The target is methylated-DNA--protein-cysteine methyltransferase from the Terrabacteria group.

Target sequence: MDYLATIDSPVGSVTVASDGEAIVGLWLEGQKHFEATLEAAEDHPDLPVLVEARAWLERYFAGDDPGALPPVNPRGTAFQQRVWALLAEIPYGQLTTYGWIARRIEEQTGTRTSARAVGSAVGRNPISIILPCHRVVGSTGSLTGYAGGLDKKIALLGIEGIDVDALSMPKKDVAL

Starting minibinder: SSYFNKFSPEDQEAYKELNEYIVQMKQTEDEKEYERIEDKALKLAKKHGFAQSKEDLQRMIYGN

Here is the predicted structure of the unmutated complex.
């Protein structure tokens, strides 16, 4: 049994899910594959971990570093969970790359890991914002591939004080 | 958003559409479907000058 709370935000309605003890999902309004990992669920916004997540999100959307994460328990493969654990380590207001995460996993496991394999796991993150996949960019600063849409990714980065205008644009062929 | 002010209106819409293909690529486990969606993404990216090859597109999405 999973438990749900819905929270209003500057990026639309946010749905948060818990297994009773930890957060298992967070989805933005209109996000594709909304609730894809969710089990049978009911509304329980007063559940203590969901109250904690709401308070954390309220601080986040106010433009503050919200501090320590609420407890998380994302459902996925062992590889996905390794990637998602590394997402949790990306500091507020900072960016990283798919390649950096791949190298970290290689250091931890001794197994070669491609940036593409990392990208697939990042794109399947079931706990948006709290596991900060929006802080992962291409090595050129490319923002593409965010399941909530580019407008929401840009909004989240802006809330964190990241100068999105300084990020690289896609190459434009001048010679057309 | 100010980020998109770097693009013409046509290129803004194309870049958002490209994002949707890239989301689909990241969410598929099937290699043939990945490549089929990648081909569509590359066609769009070439048309708008965002990328010129699969390697260029992969570098834009993931880095090296």
């Amino acid at each position: 049994m999973d438990y749900l709370a819905t929270i209003d935000s500057p990026v639309g309605s946010v749905t948060v899910a818990s297994d009773g003890e930890a957060i298992v999902g967070l989805w933005l309004e209109g996000q594709k594959h909304f609730e894809a990992t969710l089990e049978a669920a009911e509304d329980h916004p007063d559940l203590p971990v969901l109250v904690e997540a709401r308070a954390w999100l309220e601080r986040y959307f106010a433009g503050d570093d919200p501090g320590a994460l609420p407890p998380v328990n994302p459902r996925g493969t062992a590889f996905q969970q390794r990637v998602w654990a590394l997402l949790a380590e990306i500091p507020y207001g900072q960016l990283t790359t798919y390649g950096w995460i791949a190298r970290r996993i290689e250091e931890q496991t001794g197994t070669r890991t491609s940036a593409r394999a990392v990208g697939s796991a990042v794109g399947r993150n079931p706990i948006s914002i709290i596991l900060p996949c929006h802080r992962v960019v291409g090595s050129t600063g490319s923002l593409t591939g965010y399941a909530g849409g580019l407008d929401k990714k840009i909004a989240l980065l802006g809330i964190e004080g990241i100068d999105v205008d300084a990020l690289s644009m896609p190459k434009k062929d001048v010679a057309l | 958003s100010s980020y998109f002010n770097k693009f013409s209106p046509e290129d803004q819409e194309a870049y958002k559409e490209l994002n949707e293909y890239i989301v689909q690529m990241k969410q598929t486990e099937d290699e043939k479907e990945y490549e089929r969606i990648e081909d569509k993404a590359l066609k769009l990216a070439k048309k708008h000058g965002f990328a010129q090859s699969k390697e260029d597109l992969q570098r834009m999405i993931y880095g090296n």

All structures and changes in binding here were computed, not measured.

## Mutant 1: S2R+Y62D

My guess from the modelling was that S2R+Y62D greatly weakened binding. In the starting binder, Ser2 on helix 1 hydrogen-bonded to target Asp165, and Tyr62 on helix 4 lay against target Tyr98, Ala115, Arg116 and Gly119. The mutant could not be placed reliably. Aspartate probably covered that patch poorly, though neither swap was tested alone.

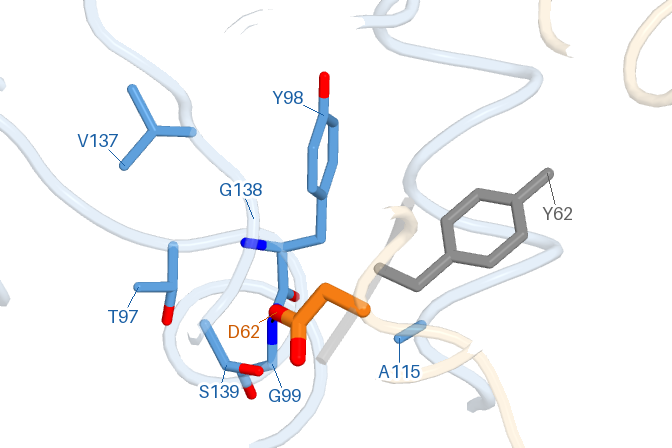
Y62D with target Tyr98, Ala115 and Ser139, showing the old side chain in gray, the new in orange and the target in blue. In every panel, a dashed line is a polar contact in that particular model; some don't hold up in repeat predictions, and the text doesn't count them.

## Mutant 2: E29W+E31D

The predicted effect of E29W+E31D on binding was unfavorable. The binder's loop residue Glu29 had formed a salt bridge with target Arg124, whereas tryptophan found no lasting partner. Asp31 on binder helix 3 kept the bridge to target Arg116, so the charge lost at 29 seemed the likelier cause.

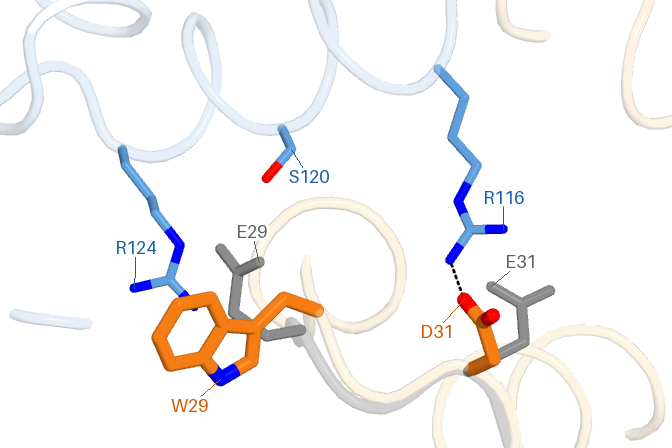
E29W+E31D with target Arg116, Ser120 and Arg124.

## Mutant 3: F4N

With F4N, the modelled grip on the target loosened. Phe4 on binder helix 1 had rested on target Leu150 and Ile154, a greasy patch that polar asparagine failed to engage. Binder Ser2, Tyr3 and Lys6 also lost hydrogen bonds to target Asp165, suggesting that the ring helped seat the helix.

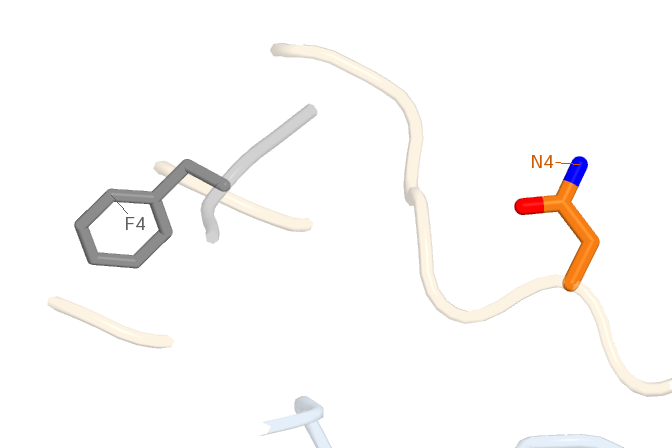
F4N, with the old binder superimposed on the new pose.

## Mutant 4: E31D+I61F

I read E31D+I61F as weakening predicted binding. Binder Asp31 again paired with target Arg116. On binder helix 4, Ile61 had only grazed the target, while Phe61 made a backbone hydrogen bond to target Thr144. Elsewhere, binder Tyr3 lost target Val164, but the contacts offered no clear explanation.

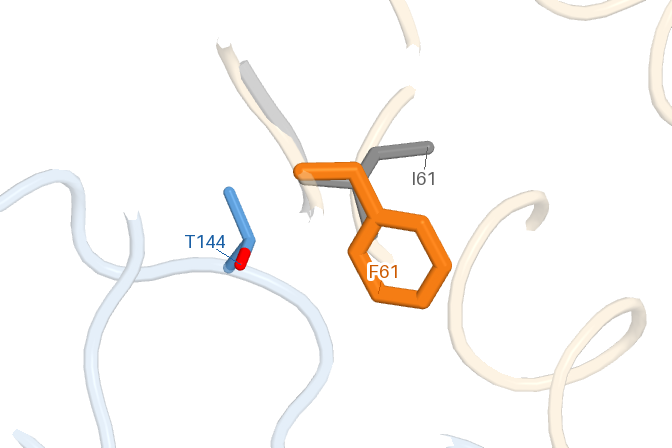
I61F with target Thr144.

## Mutant 5: F7L+M60Y

For F7L+M60Y, the computed effect on binding came out unfavorable. The binder's loop residue Phe7 had covered target Met169 and Pro170, but leucine only brushed the proline. Tyr60 on binder helix 4 added packing against target Ser142 and Thr144, while binder Tyr3 lost its hydrophobic contacts. The losses apparently outweighed the gains.

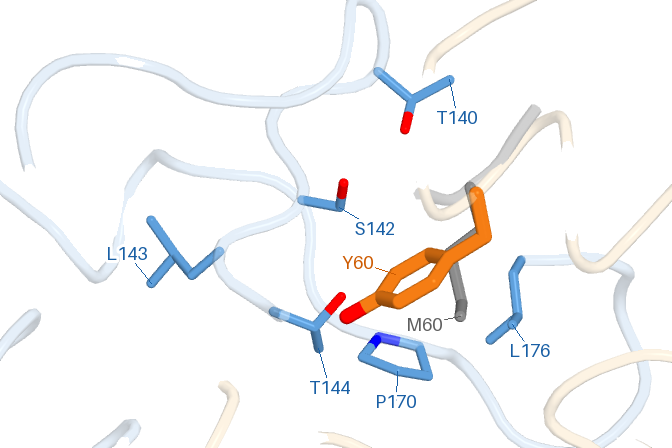
M60Y with target Ser142, Thr144 and Pro170.

## Mutant 6: I22V

The predicted grip of the I22V mutant tightened, and it replaced the start as the best design so far. On binder helix 2, valine met target Thr144 and Gly145 just as isoleucine had. No new contact explained the gain; perhaps a branched side chain one carbon smaller fitted more comfortably against the target's backbone.

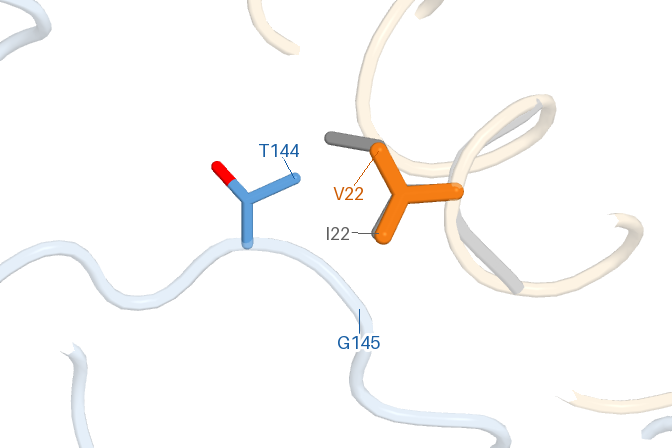
I22V with target Thr144 and Gly145.

## Mutant 7: F4V+K26L

Going by the prediction, adding F4V+K26L to the I22V design weakened binding. Binder Val4 reached target Leu150 but no longer Ile154. On binder helix 2, Leu26 gave up lysine's hydrogen bond to target Tyr98 and its contact with target Gly123. Either shorter side chain could have been responsible.

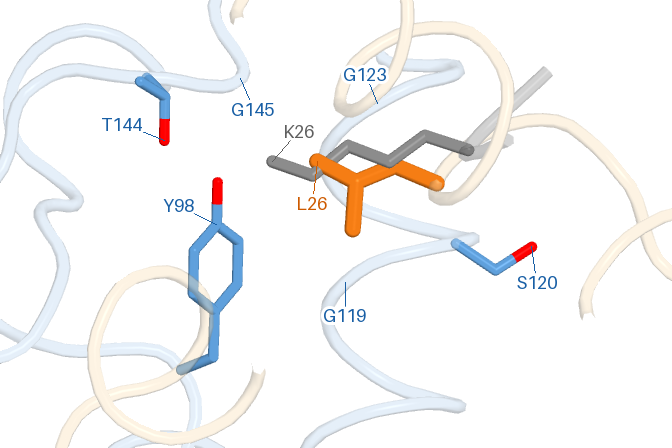
K26L with target Tyr98, Gly119, Gly123 and Gly145.

## Mutant 8: Y15H+F50D

The prediction for Y15H+F50D was strongly unfavorable. Tyr15 on binder helix 2 had hydrogen-bonded to target Leu143 and Thr144 and leaned on target Leu150, Met169 and Pro170. The binder's loop residue Phe50 shared those last two partners. No trustworthy complex emerged, plausibly because a smaller ring and a charge suited this nonpolar surface poorly.

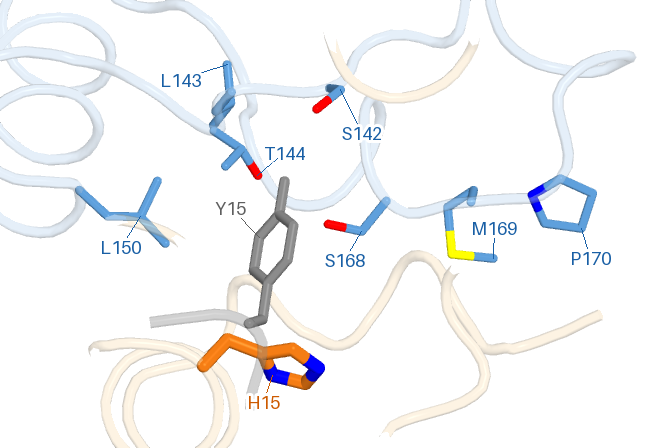
Y15H with target Leu143, Thr144, Leu150, Met169 and Pro170.

## Mutant 9: N19F+G63Q

With N19F+G63Q, the computed grip loosened sharply. Asn19 on binder helix 2 had hydrogen-bonded to the backbone of target Gly145, and the binder's loop residue Gly63 had bonded through its own backbone to target Ser139. Both swaps added bulk, but without a dependable model of the complex, crowding remained a guess.

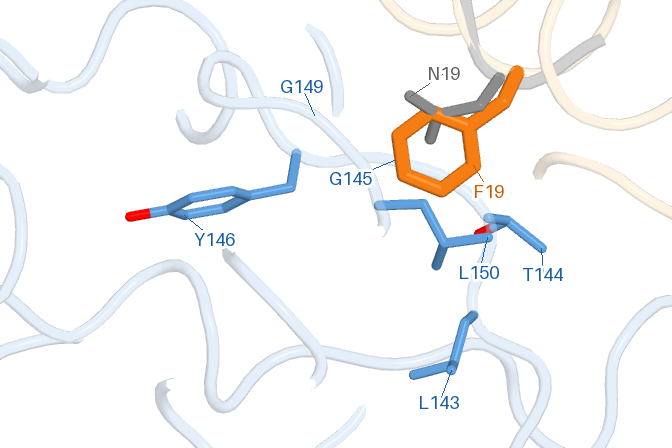
N19F with target Gly145, Tyr146 and Leu150.

## Mutant 10: I61T

My reading was that I61T greatly weakened predicted binding. Both side chains only skimmed the target, near its Tyr98 and Gly138, so the contacts did not explain the drop. Possibly isoleucine supported binder helix 4 in a way that smaller, more polar threonine could not.

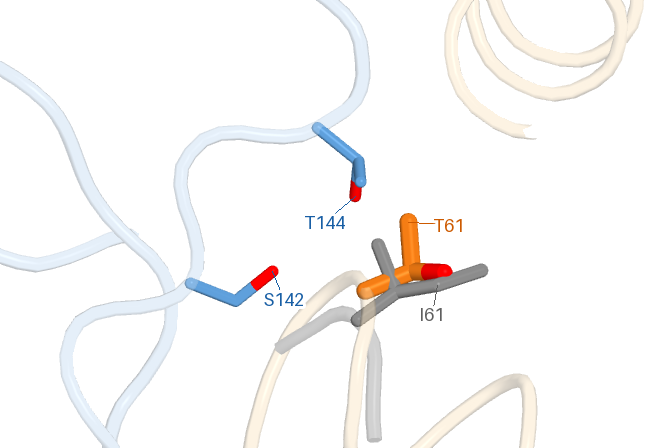
I61T with target Ser142 and Thr144.

## Mutant 11: N19Y

The modelled effect of N19Y on binding was very unfavorable. This swap isolated binder position 19, and it left no convincing bound arrangement. Asparagine's compact amide had reached the backbone of target Gly145 while touching target Leu150, and an aromatic ring probably could not fit there.

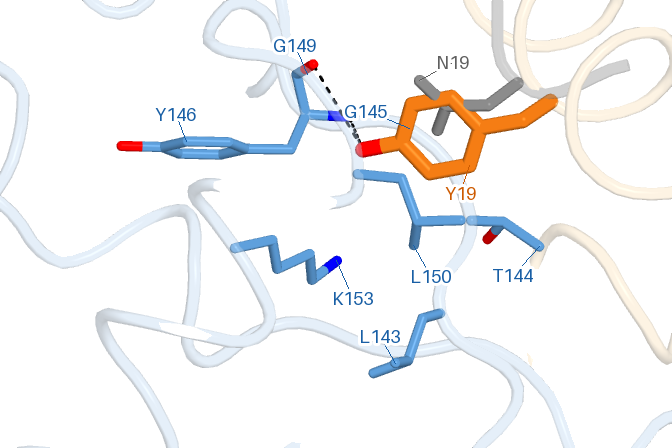
N19Y with target Gly145, Tyr146, Leu150 and Lys153.

## Mutant 12: L18F+V22M

The expected grip of L18F+V22M was much looser. On binder helix 2, Phe18 lost leucine's faint contact with target Thr144. Met22 scarcely reached target Gly145, whereas valine had nestled against both residues. Larger side chains made less contact, hinting that this face had little room to spare.

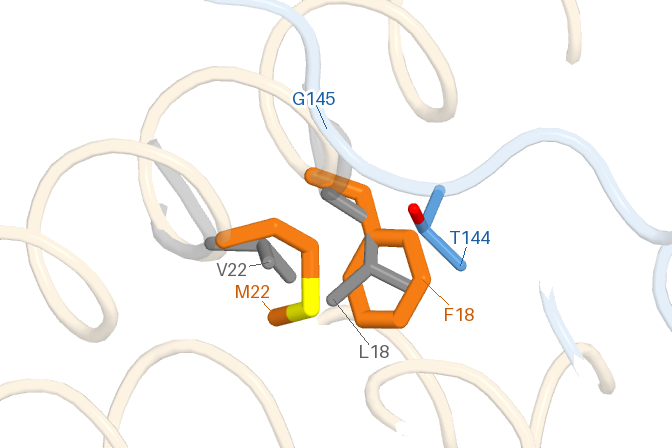
L18F+V22M with target Thr144 and Gly145.

## Mutant 13: G63F

Judging from the model, G63F weakened binding severely. Binder Gly63 had made a backbone hydrogen bond to target Ser139, and the mutant's placement was uncertain. Glycine allows close approaches and unusual backbone angles, so losing it might have hurt both here and in the earlier pair containing G63Q.

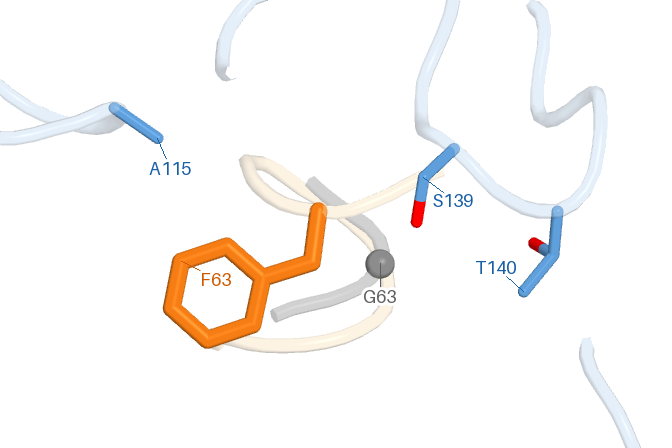
G63F overlaid on the earlier design's pose, with target Ala115, Ser139 and Thr140.

## Mutant 14: N19K+E29D

N19K+E29D came out as highly unfavorable for predicted binding. Long, charged lysine replaced the binder amide that had bonded to target Gly145, while aspartate shortened the binder side chain paired with target Arg124. No reliable complex was found. Given N19Y, I suspected position 19, though E29D could have contributed.

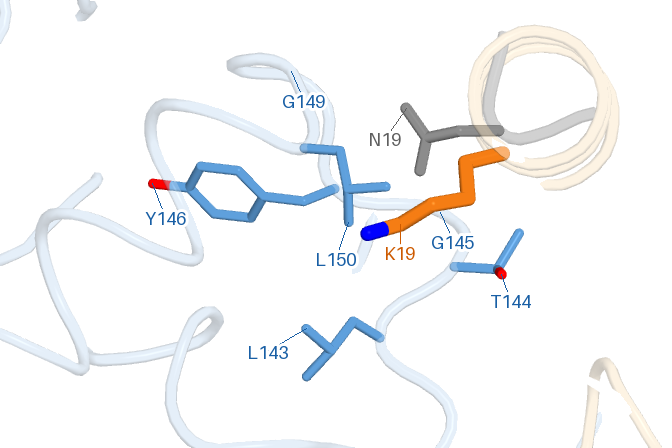
N19K overlaid on the earlier design's pose, with target Gly145, Tyr146 and Leu150.

## Mutant 15: F7L

With F7L alone, the predicted grip slackened. Binder Phe7 had rested against target Met169, while leucine held no stable contact. Binder Tyr3 also lost target Ile154, Val164 and Asp165. That echoed F7L+M60Y and suggested that the ring helped position neighboring helix 1.

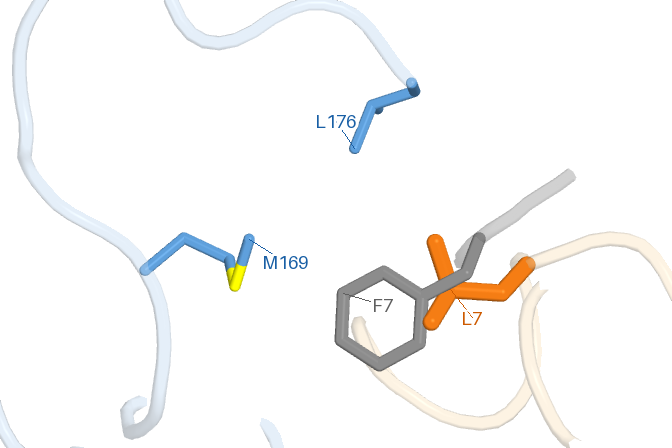
F7L with target Met169 and Leu176.

## Mutant 16: Y34Q

I took Y34Q to weaken modelled binding considerably. Tyr34 on binder helix 3 had both lain against target Arg116 and hydrogen-bonded to it, whereas glutamine hardly reached it. That arginine's salt bridge also shifted from binder Glu31 to Glu38. Charge pairing apparently could not stand in for the aromatic surface.

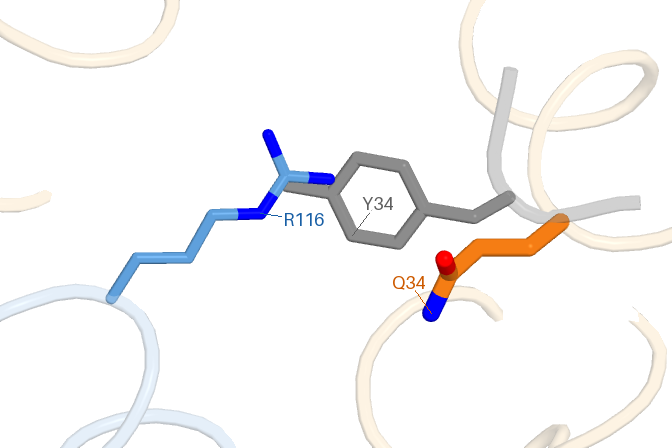
Y34Q with target Arg116.

## Mutant 17: S2K+K6H

The computed verdict on S2K+K6H was unfavorable. On binder helix 1, Lys2 still engaged target Asp165, now through packing and a backbone hydrogen bond. Binder His6, however, lost lysine's hydrogen bonds to the backbone of target Asp165 and Leu167. Histidine's shorter reach was a plausible cause, though it was not isolated.

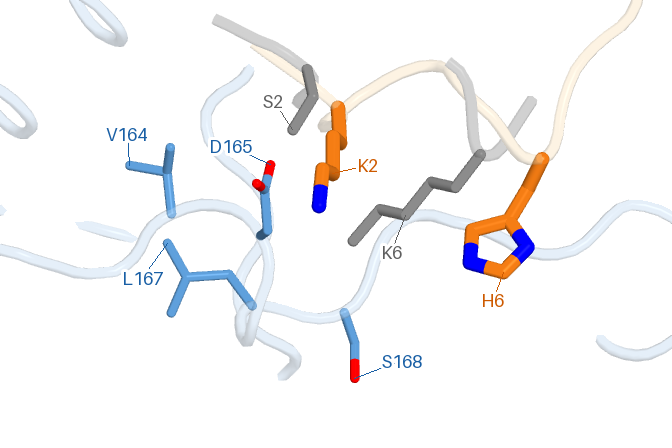
S2K+K6H with target Val164, Asp165, Leu167 and Ser168.

## Mutant 18: K26M+D56E

With K26M+D56E, the predicted grip tightened greatly, and both swaps joined I22V in the best design so far. Binder Met26 traded lysine's hydrogen bond to target Tyr98 for packing against it, and kept target Gly119, Ser120, Gly123 and Gly145. Methionine may have filled this site without the cost of burying a charge. Position 56 on binder helix 4 had no persistent target contact before or after, but an indirect contribution remained possible.

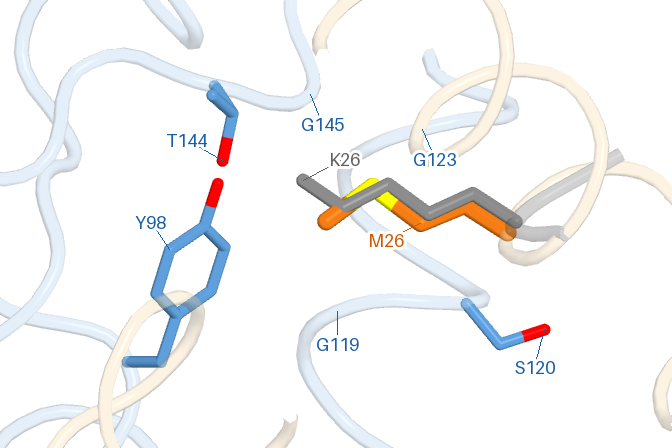
K26M with target Tyr98, Gly119, Ser120, Gly123 and Gly145.

## Mutant 19: N19S+M26A

My guess from the prediction was that N19S+M26A weakened binding. Binder Ser19 kept the hydrogen bond to the backbone of target Gly145 but lost the one to Tyr146. Binder Ala26 retained only its backbone bond to target Ser120, shedding all of methionine's packing. Either truncation could have mattered, and neither was kept.

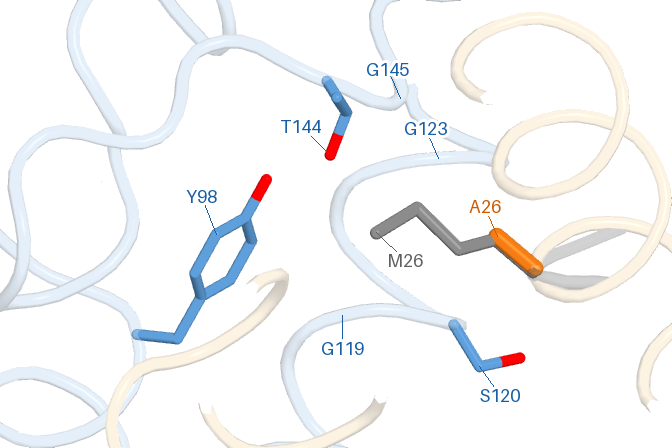
M26A with target Tyr98, Gly119, Ser120, Gly123 and Gly145.

## What the predictions favored

The best design overall carried I22V+K26M+D56E and was predicted to bind far better than the start, with a confidently modelled interface.

Final sequence: SSYFNKFSPEDQEAYKELNEYVVQMMQTEDEKEYERIEDKALKLAKKHGFAQSKEELQRMIYGN

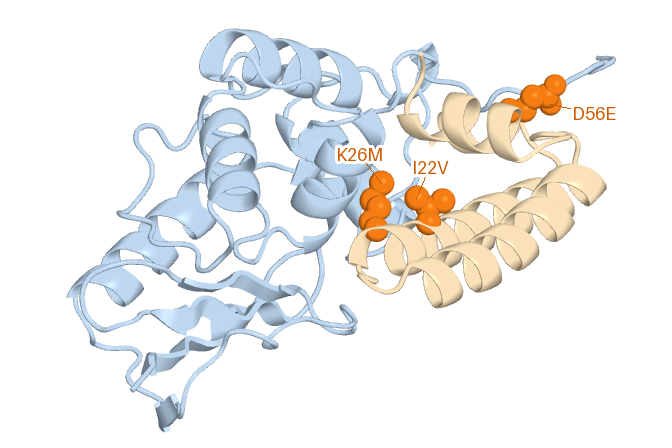
The final complex, with the target pale blue, the binder pale orange and the side chains changed from the start as orange spheres.

On binder helix 2, the predictions favored a close fit around target Thr144 and Gly145: a compact amide at 19 to bond with the target's backbone, and a small branched valine at 22. At binder position 26, flexible, uncharged methionine against target Tyr98 did best, though it was only seen alongside D56E.

Around that center, they favored keeping the binder's aromatics: Phe4 against target Ile154, Phe7 against target Met169 and Tyr34 against target Arg116. Paired swaps gave less direct support for binder Tyr15, Phe50 and Tyr62, for Lys6 as a long hydrogen-bond donor, and for Glu29 as an acid facing target Arg124.

The changes to avoid in the binder, going by these models, were added bulk at 19 or 63 and probably around 18 and 22, smaller replacements for the interface rings, and threonine in place of Ile61, however little that residue touched the target.